Scientist: How does a small protein hold a surface that mixes exposed strand backbone, oily side chains and charged groups? The target is a TnsA endonuclease N-terminal domain-containing protein from Microbacterium.

Its sequence is: MWCESQFERDELMWLDYGGQAERVWSQPFGVVFGVRSPMAGHWHVPDFLLQMSDGSYAVRDVRPEELIDEYAQLQFDETARVSATLGWQYQVLSGHSLHATRVVEWLSASRHDRCRPPAAVKDRILEAATLGKTRRELCELASPDCPPLACAWIDNLAWRRLLELDLSAVFNSNTLLTTAHRERTDAIGV

The starting 66-residue minibinder is: MVEKFAKKNKVLKLPDDTYLIQNPGVNMELPGYYKEKKLSKEEQEKLREELYKIMEEKAKELEKKQ

Structure prediction before any mutation:
């Protein structure tokens, strides 16, 4: 049971949920800082390199905020400078709320193709939720004779972010779900 | 010392004597497909080659700015 692997696994789940990354490399390369850097002679391996859906690249380091001391901050600052030289974005991720992570984890159980609603049902759900409806209302609309069947369909649409929700709120049958605008034009949304 | 860890094709020098050294054990992940299957060895190697091409292209761009 390795706590570091759980932290990385949660981040990979969040990257998948985010839908902006098409490729992810874990620990892609080492950066050996040059003679003009305050980190000269030191070396750092970023946690991820991402290829984003818009074609851009992003470097990520994951570090809980309480573990960022002065040395780590200098290391991240210099990694950011090197990333900028390459035209790549850089960000240090300090984790996500436990609650939001649990909600996204719940939705991920319905990410599989078998959980996708039939196209006509999907269209009805998305039309009905344009101004918001509860998860229960959508399940009942989608499958009046067997609403529990539709729970996976509704959660699948939320996983794919075709339905949006407040990840800070309690997730249950009363959760408000609203049809997403066309924020995501990438392949995942199709 | 840096040259000991990498072959010519895996080390990229930047203008301020910063080096990028491709991690030979780099793991590759695919968003959306991770939970139930791992990438095959062939798929992993293809993604490592893609990473190297990305890094090499950037190094060539930086050389032209000199």
């Amino acid at each position: 049971m390795w706590c570091e692997s759980q932290f990385e696994r949660d981040e990979l789940m969040w990257l998948d949920y985010g839908g902006q990354a098409e490729r992810v490399w874990s620990q892609p390369f080492g950066v050996v800082f040059g003679v003009r850097s305050p980190m000269a002679g030191h070396w750092h391996v970023p946690d991820f390199l991402l290829q984003m859906s818009d074609g851009s690249y992003a470097v990520r380091d994951v570090r809980p905020e309480e573990l960022i001391d002065e040395y780590a901050q200098l290391q991240f600052d210099e990694t950011a400078r090197v990333s900028a030289t390459l035209g790549w974005q850089y960000q240090v991720l300090s984790g996500h709320s436990l609650h939001a992570t649990r909600v996204v984890e719940w939705l991920s159980a319905s990410r599989h193709d078998r959980c996708r609603p039939p196209a006509a049902v999907k269209d009805r759900i998305l039309e009905a939720a344009t101004l918001g409806k509860t998860r229960r209302e959508l399940c009942e609309l989608a499958s009046p004779d067997c609403p529990p069947l539709a729970c996976a369909w509704i959660d699948n649409l939320a996983w794919r972010r075709l339905l949006e929700l407040d990840l800070s709120a309690v997730f249950n049958s009363n959760t408000l779900l609203t049809t997403a605008h066309r924020e995501r034009t990438d392949a995942i949304g199709v | 010392m840096v040259e000991k860890f990498a072959k010519k094709n895996k080390v990229l020098k930047l203008p301020d004597d910063t080096y990028l050294i491709q991690n030979p054990g780099v793991n590759m992940e695919l968003p959306g497909y991770y939970k139930e299957k791992k990438l095959s060895k062939e798929e992993q190697e293809k993604l490592r080659e893609e990473l190297y091409k990305i890094m090499e292209e950037k190094a060539k761009e930086l050389e032209k700015k000199q």

Colleague: The binder pairs with target strands and lays a helix alongside them. All structures and outcomes here are computed rather than measured, so real binding may differ. Each trial substitutes binder residues in the best design so far, the baseline.

Scientist: How does leucine in place of Val26, with isoleucine in place of Met55, rank? Val26 grazes target Ser26 and Gln27, and Met55 rests on target Phe29.

Colleague: About level with the baseline in predicted binding, so neither is kept. Ile55 still meets target Phe29 and Leu26 stays peripheral, which probably explains it.

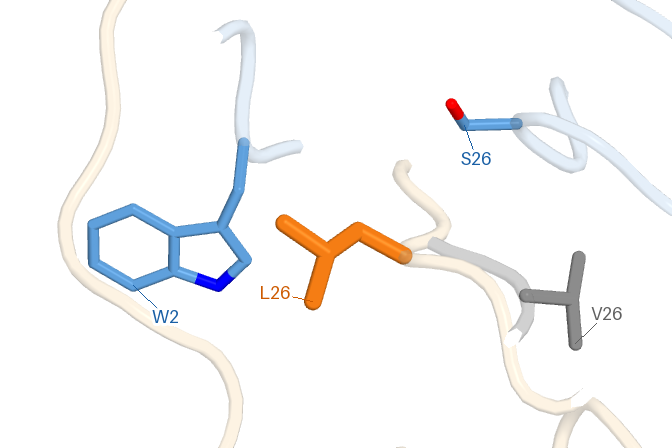
Leucine in place of Val26 near target Trp2 and Ser26, with the old binder overlaid on the new pose (old side chain gray, new orange, target blue). Only one of the repeated predictions is pictured each time, with dashes for its possible hydrogen bonds; only those that persist from model to model count as bonds in the text.

Scientist: Does affinity rise or fall with glutamate in place of Arg48 and lysine in place of Leu51? Arg48 has no steady partner, while Leu51 lies against target Trp25 and Pro28.

Colleague: It likely falls. No reliable pose emerges, but putting a charge against those nonpolar rings is a plausible cost.

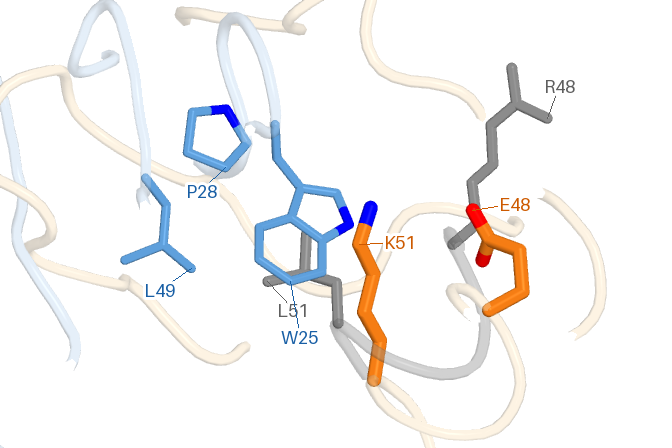
Lysine in place of Leu51 and glutamate in place of Arg48, overlaid on the earlier pose beside target Trp25, Pro28 and Leu49.

Scientist: Is binding lost with methionine in place of Asp16 and valine in place of Leu20? Asp16 forms a salt bridge with target Arg81; Leu20 contacts target Phe29, Val31 and Leu86.

Colleague: No, predicted binding is preserved, and the baseline stays. Val20 retains only target Phe29, but the pose shifts and Met16 pairs backbones with target Val35, perhaps compensating.

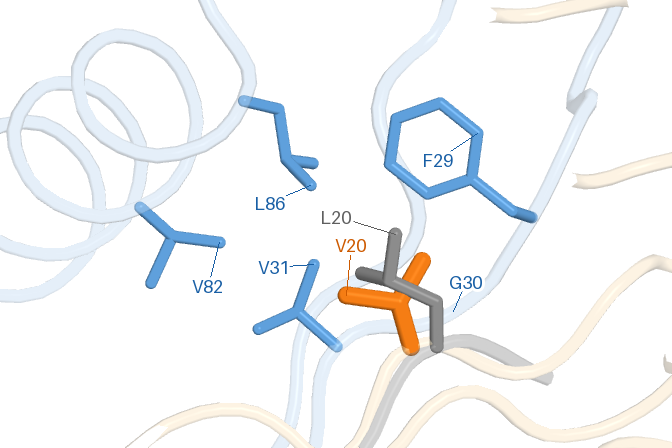
Valine in place of Leu20, with target Phe29, Val31 and Leu86.

Scientist: Would proline in place of Val26 and isoleucine in place of Glu29 destabilise the complex? Val26 is peripheral, while Glu29 pairs backbones with target Val24.

Colleague: No, stability likely stays about the same, and neither is kept. Pro26 and Ile29 only brush target Ser26 and Val24, respectively. The contacts don't explain why losing the backbone bond is tolerated.

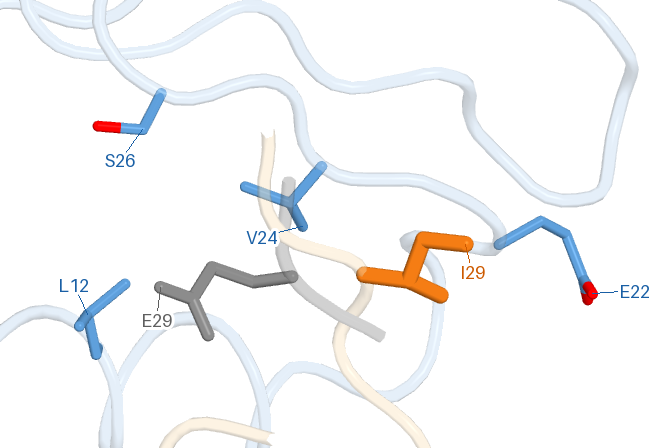
Isoleucine in place of Glu29, with target Leu12 and Val24.

Scientist: Would methionine in place of Asn23 and tryptophan in place of Tyr34 loosen the grip? Asn23 hydrogen-bonds to the backbone of target Gln27 and Pro28; Tyr34 skims target Arg111.

Colleague: No, the modelled grip tightens, and this becomes the baseline. Met23 meets target Phe29 and Val45, and Trp34 reaches target Met13. Either could help by burying nonpolar surface.

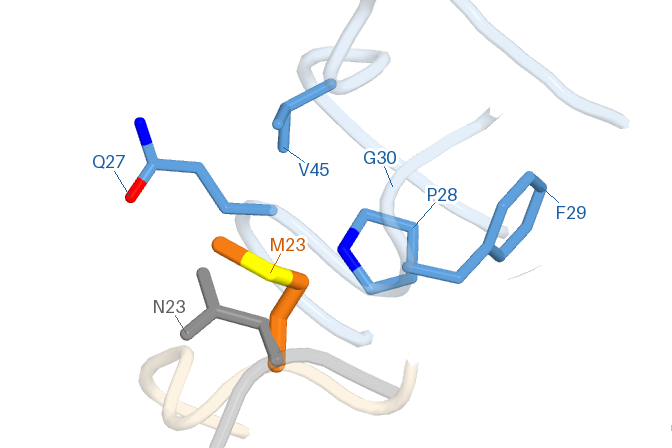
Methionine in place of Asn23, with target Gln27, Phe29 and Val45.

Scientist: How do valine in place of Thr18 and valine in place of Tyr33 look? Thr18 bonds to target Gly34's backbone and touches target Val82; Tyr33 grazes target Asp16.

Colleague: Poor: predicted binding deteriorates sharply. Val18 keeps target Val82 without the hydrogen bond. The pose shifts, separating Leu20 from target Leu86 and Trp34 from target Met13, which may account for the damage.

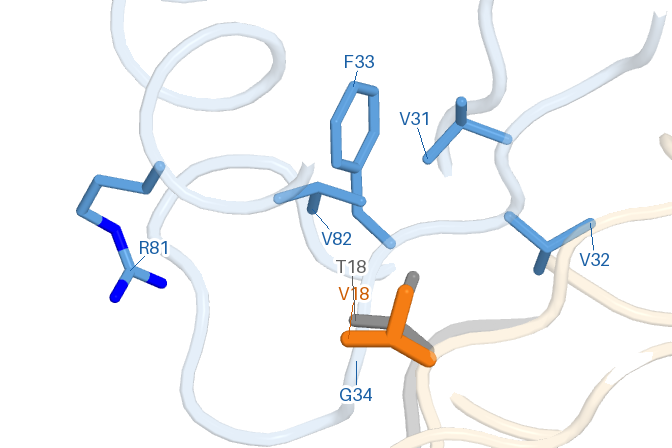
Valine in place of Thr18, with target Gly34 and Val82.

Scientist: Where does leucine in place of Met23, with glycine in place of Val26, rank? Met23 contacts target Phe29 and Val45; Val26 now brushes target Trp25 and Ser26.

Colleague: Below the baseline in predicted binding. Leu23 keeps both partners and both new residues add backbone bonds, so contacts don't explain it. Glycine may make the loop costlier to order.

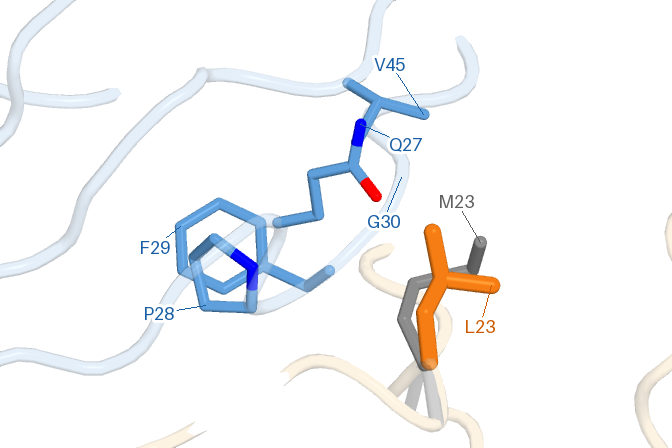
Leucine in place of Met23, with target Pro28, Phe29 and Val45.

Scientist: Is affinity gained or lost with isoleucine in place of Thr18 and glycine in place of Leu47? Thr18 engages target Gly34 and Val82. Leu47 touches target Arg23, and its backbone bonds to target Trp25.

Colleague: Likely gained, and both carry forward. Ile18 keeps target Val82, Gly47 keeps the backbone bond, and binder Phe5 reaches target Trp43. Better nonpolar packing may outweigh the lost threonine bond and binder Asp16's lost salt bridge, though neither substitution is isolated.

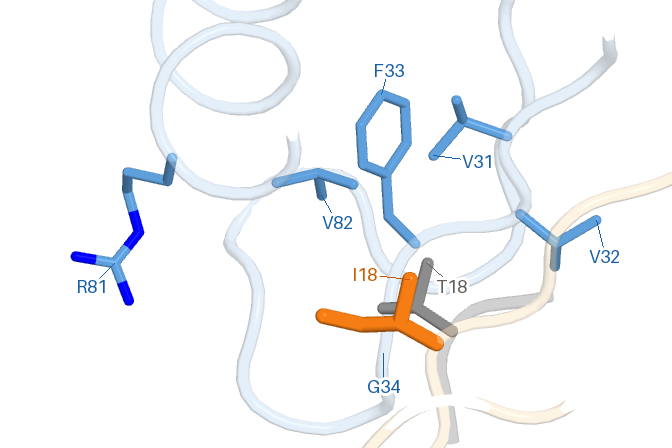
Isoleucine in place of Thr18, with target Gly34, Arg81 and Val82.

Scientist: Is binding lost with serine in place of Leu20 and arginine in place of Glu36? Leu20 sits against target Phe29 and Leu86; Glu36 pairs with target Arg111's charge.

Colleague: Yes, predicted binding declines steeply. Ser20 hardly reaches target Phe29, and Arg36 has no steady partner. Losing oily packing, the salt bridge or both could be responsible.

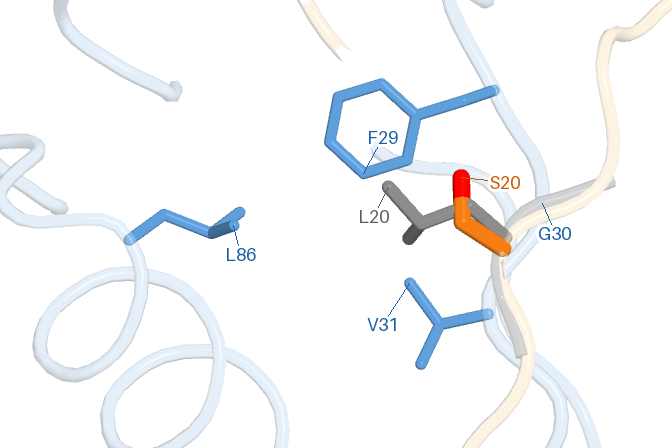
Serine in place of Leu20, with target Phe29 and Leu86.

Scientist: Would glycine in place of Asp17 and alanine in place of Ile54 destabilise the complex? Asp17 skims target Val32 through Val35; Ile54 contacts target Trp25 and Tyr57.

Colleague: Yes, it is likely destabilised. Ala54 keeps target Tyr57 but loses target Trp25, suggesting that a methyl group cannot span both rings.

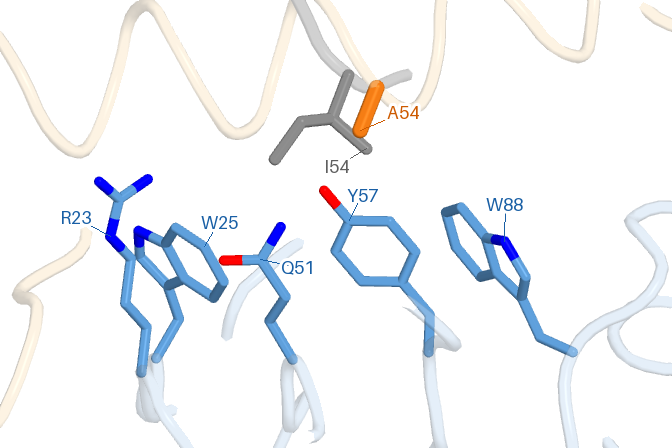
Alanine in place of Ile54, with target Trp25 and Tyr57.

Scientist: Would glutamine in place of Leu20 and tyrosine in place of Glu36 loosen the grip? Again, Leu20 meets target Phe29 and Leu86, and Glu36 target Arg111.

Colleague: Yes, the modelled grip loosens greatly. Gln20 merely brushes the target strand, and Tyr36 grazes target Arg111. Like serine, glutamine seems too polar for leucine's oily patch.

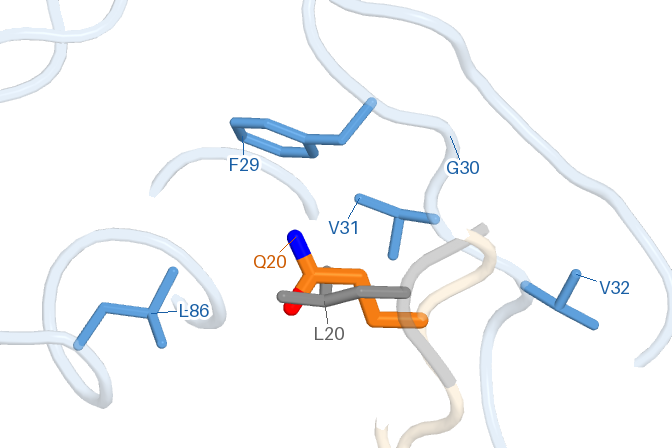
Glutamine in place of Leu20, with target Phe29, Val31 and Leu86.

Scientist: How do arginine in place of Glu36 and arginine in place of Lys58 look? Glu36 has that salt bridge; Lys58 leans on target Leu86 and bonds to its backbone.

Colleague: Unremarkable: predicted binding is about unchanged, so the baseline stays. Arg58 reproduces lysine's contacts, while Arg36 loses the bridge. That points to position 20 as the main problem in the serine and glutamine variants.

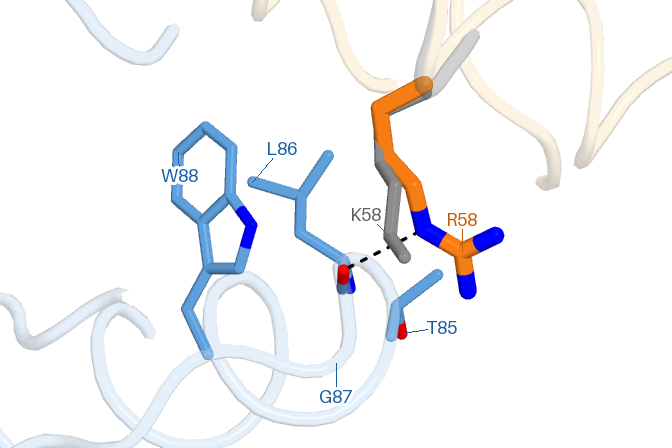
Arginine in place of Lys58, with target Leu86 and Trp88.

Scientist: How does asparagine in place of Met23, with arginine in place of Gly32, rank? Met23 contacts target Pro28, Phe29 and Val45; Gly32's backbone bonds to target Asp16 and Arg111.

Colleague: Above the baseline in predicted binding, so both are kept. Asn23 bonds to target Gln27's backbone and, like binder Phe5, meets target Trp2. Arg32 only grazes target Asp16. Engaging the target's N-terminus may help, but the credit can't be divided.

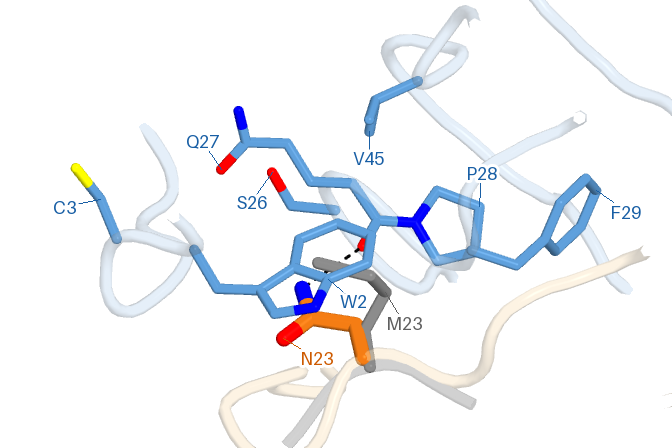
Asparagine in place of Met23, with target Trp2 and Gln27.

Scientist: Does affinity rise or fall with methionine in place of Asn23 and phenylalanine in place of Gly47? Asn23 engages target Trp2 and Gln27; Gly47 bonds to target Trp25.

Colleague: It likely falls. Met23 regains its nonpolar partners and Phe47 adds target Arg23, but contacts with target Met1 and Trp2 disappear. Methionine also features in an earlier gain, so its value may depend on its surroundings, or bulk at 47 may hurt.

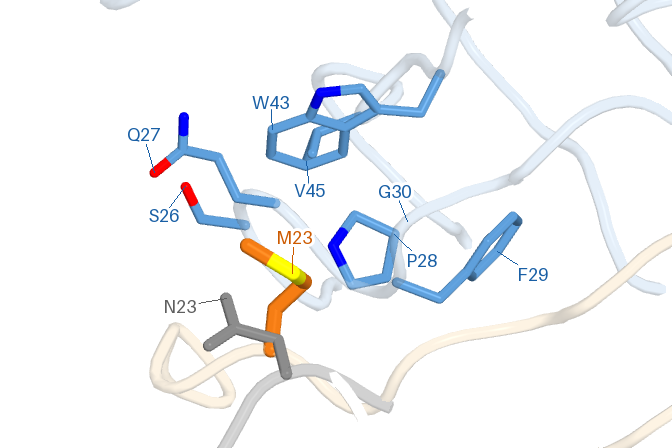
Methionine in place of Asn23, with target Pro28, Phe29 and Val45.

Scientist: Is binding lost with tryptophan in place of Asn9 and leucine in place of Pro24? Asn9 brushes target Trp2, and Pro24 rests against it.

Colleague: Yes, predicted binding declines. Neither new residue finds a steady partner, and the shifted pose takes binder Phe5 and Asn23 off target Trp2. Proline's rigid ring may organise that cluster.

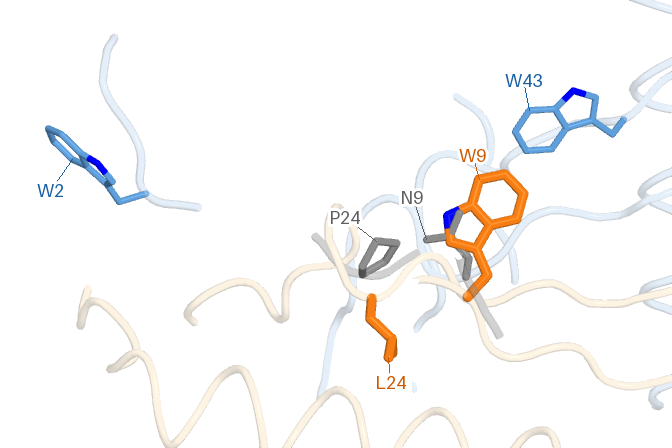
Leucine in place of Pro24 and tryptophan in place of Asn9, with target Trp2 and Trp43.

Scientist: Which design is best overall?

Colleague: The one carrying Ile18, Arg32, Trp34 and Gly47, with Asn23 restored, which is predicted to bind far better than the start.

Its sequence is: MVEKFAKKNKVLKLPDDIYLIQNPGVNMELPRYWKEKKLSKEEQEKGREELYKIMEEKAKELEKKQ

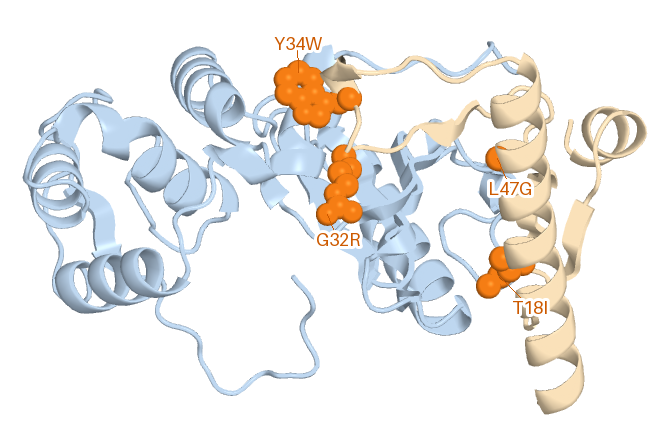
The final complex, with the target pale blue, the binder pale orange and side chains differing from the start as orange spheres.

Scientist: So what does this target want?

Colleague: The predictions favor backbone pairing with target Gly30 and Val32, flanked by nonpolar side chains. The clearest need is an aliphatic residue at binder position 20, against target Phe29. Binder Leu51 and Ile54 cover target Trp25, while binder Phe5, Asn23 and Pro24 gather around target Trp2.

They also favor Ile18 against target Val82, Trp34 against target Met13, and a small residue at 47, though each inference rests on paired substitutions. Position 58 accepts lysine or arginine, and the salt bridges from binder positions 16 and 36 look dispensable. The predictions discourage polar residues at 20 or 51, shrinking 54, and disturbing the loop with leucine at 24 or glycine at 26.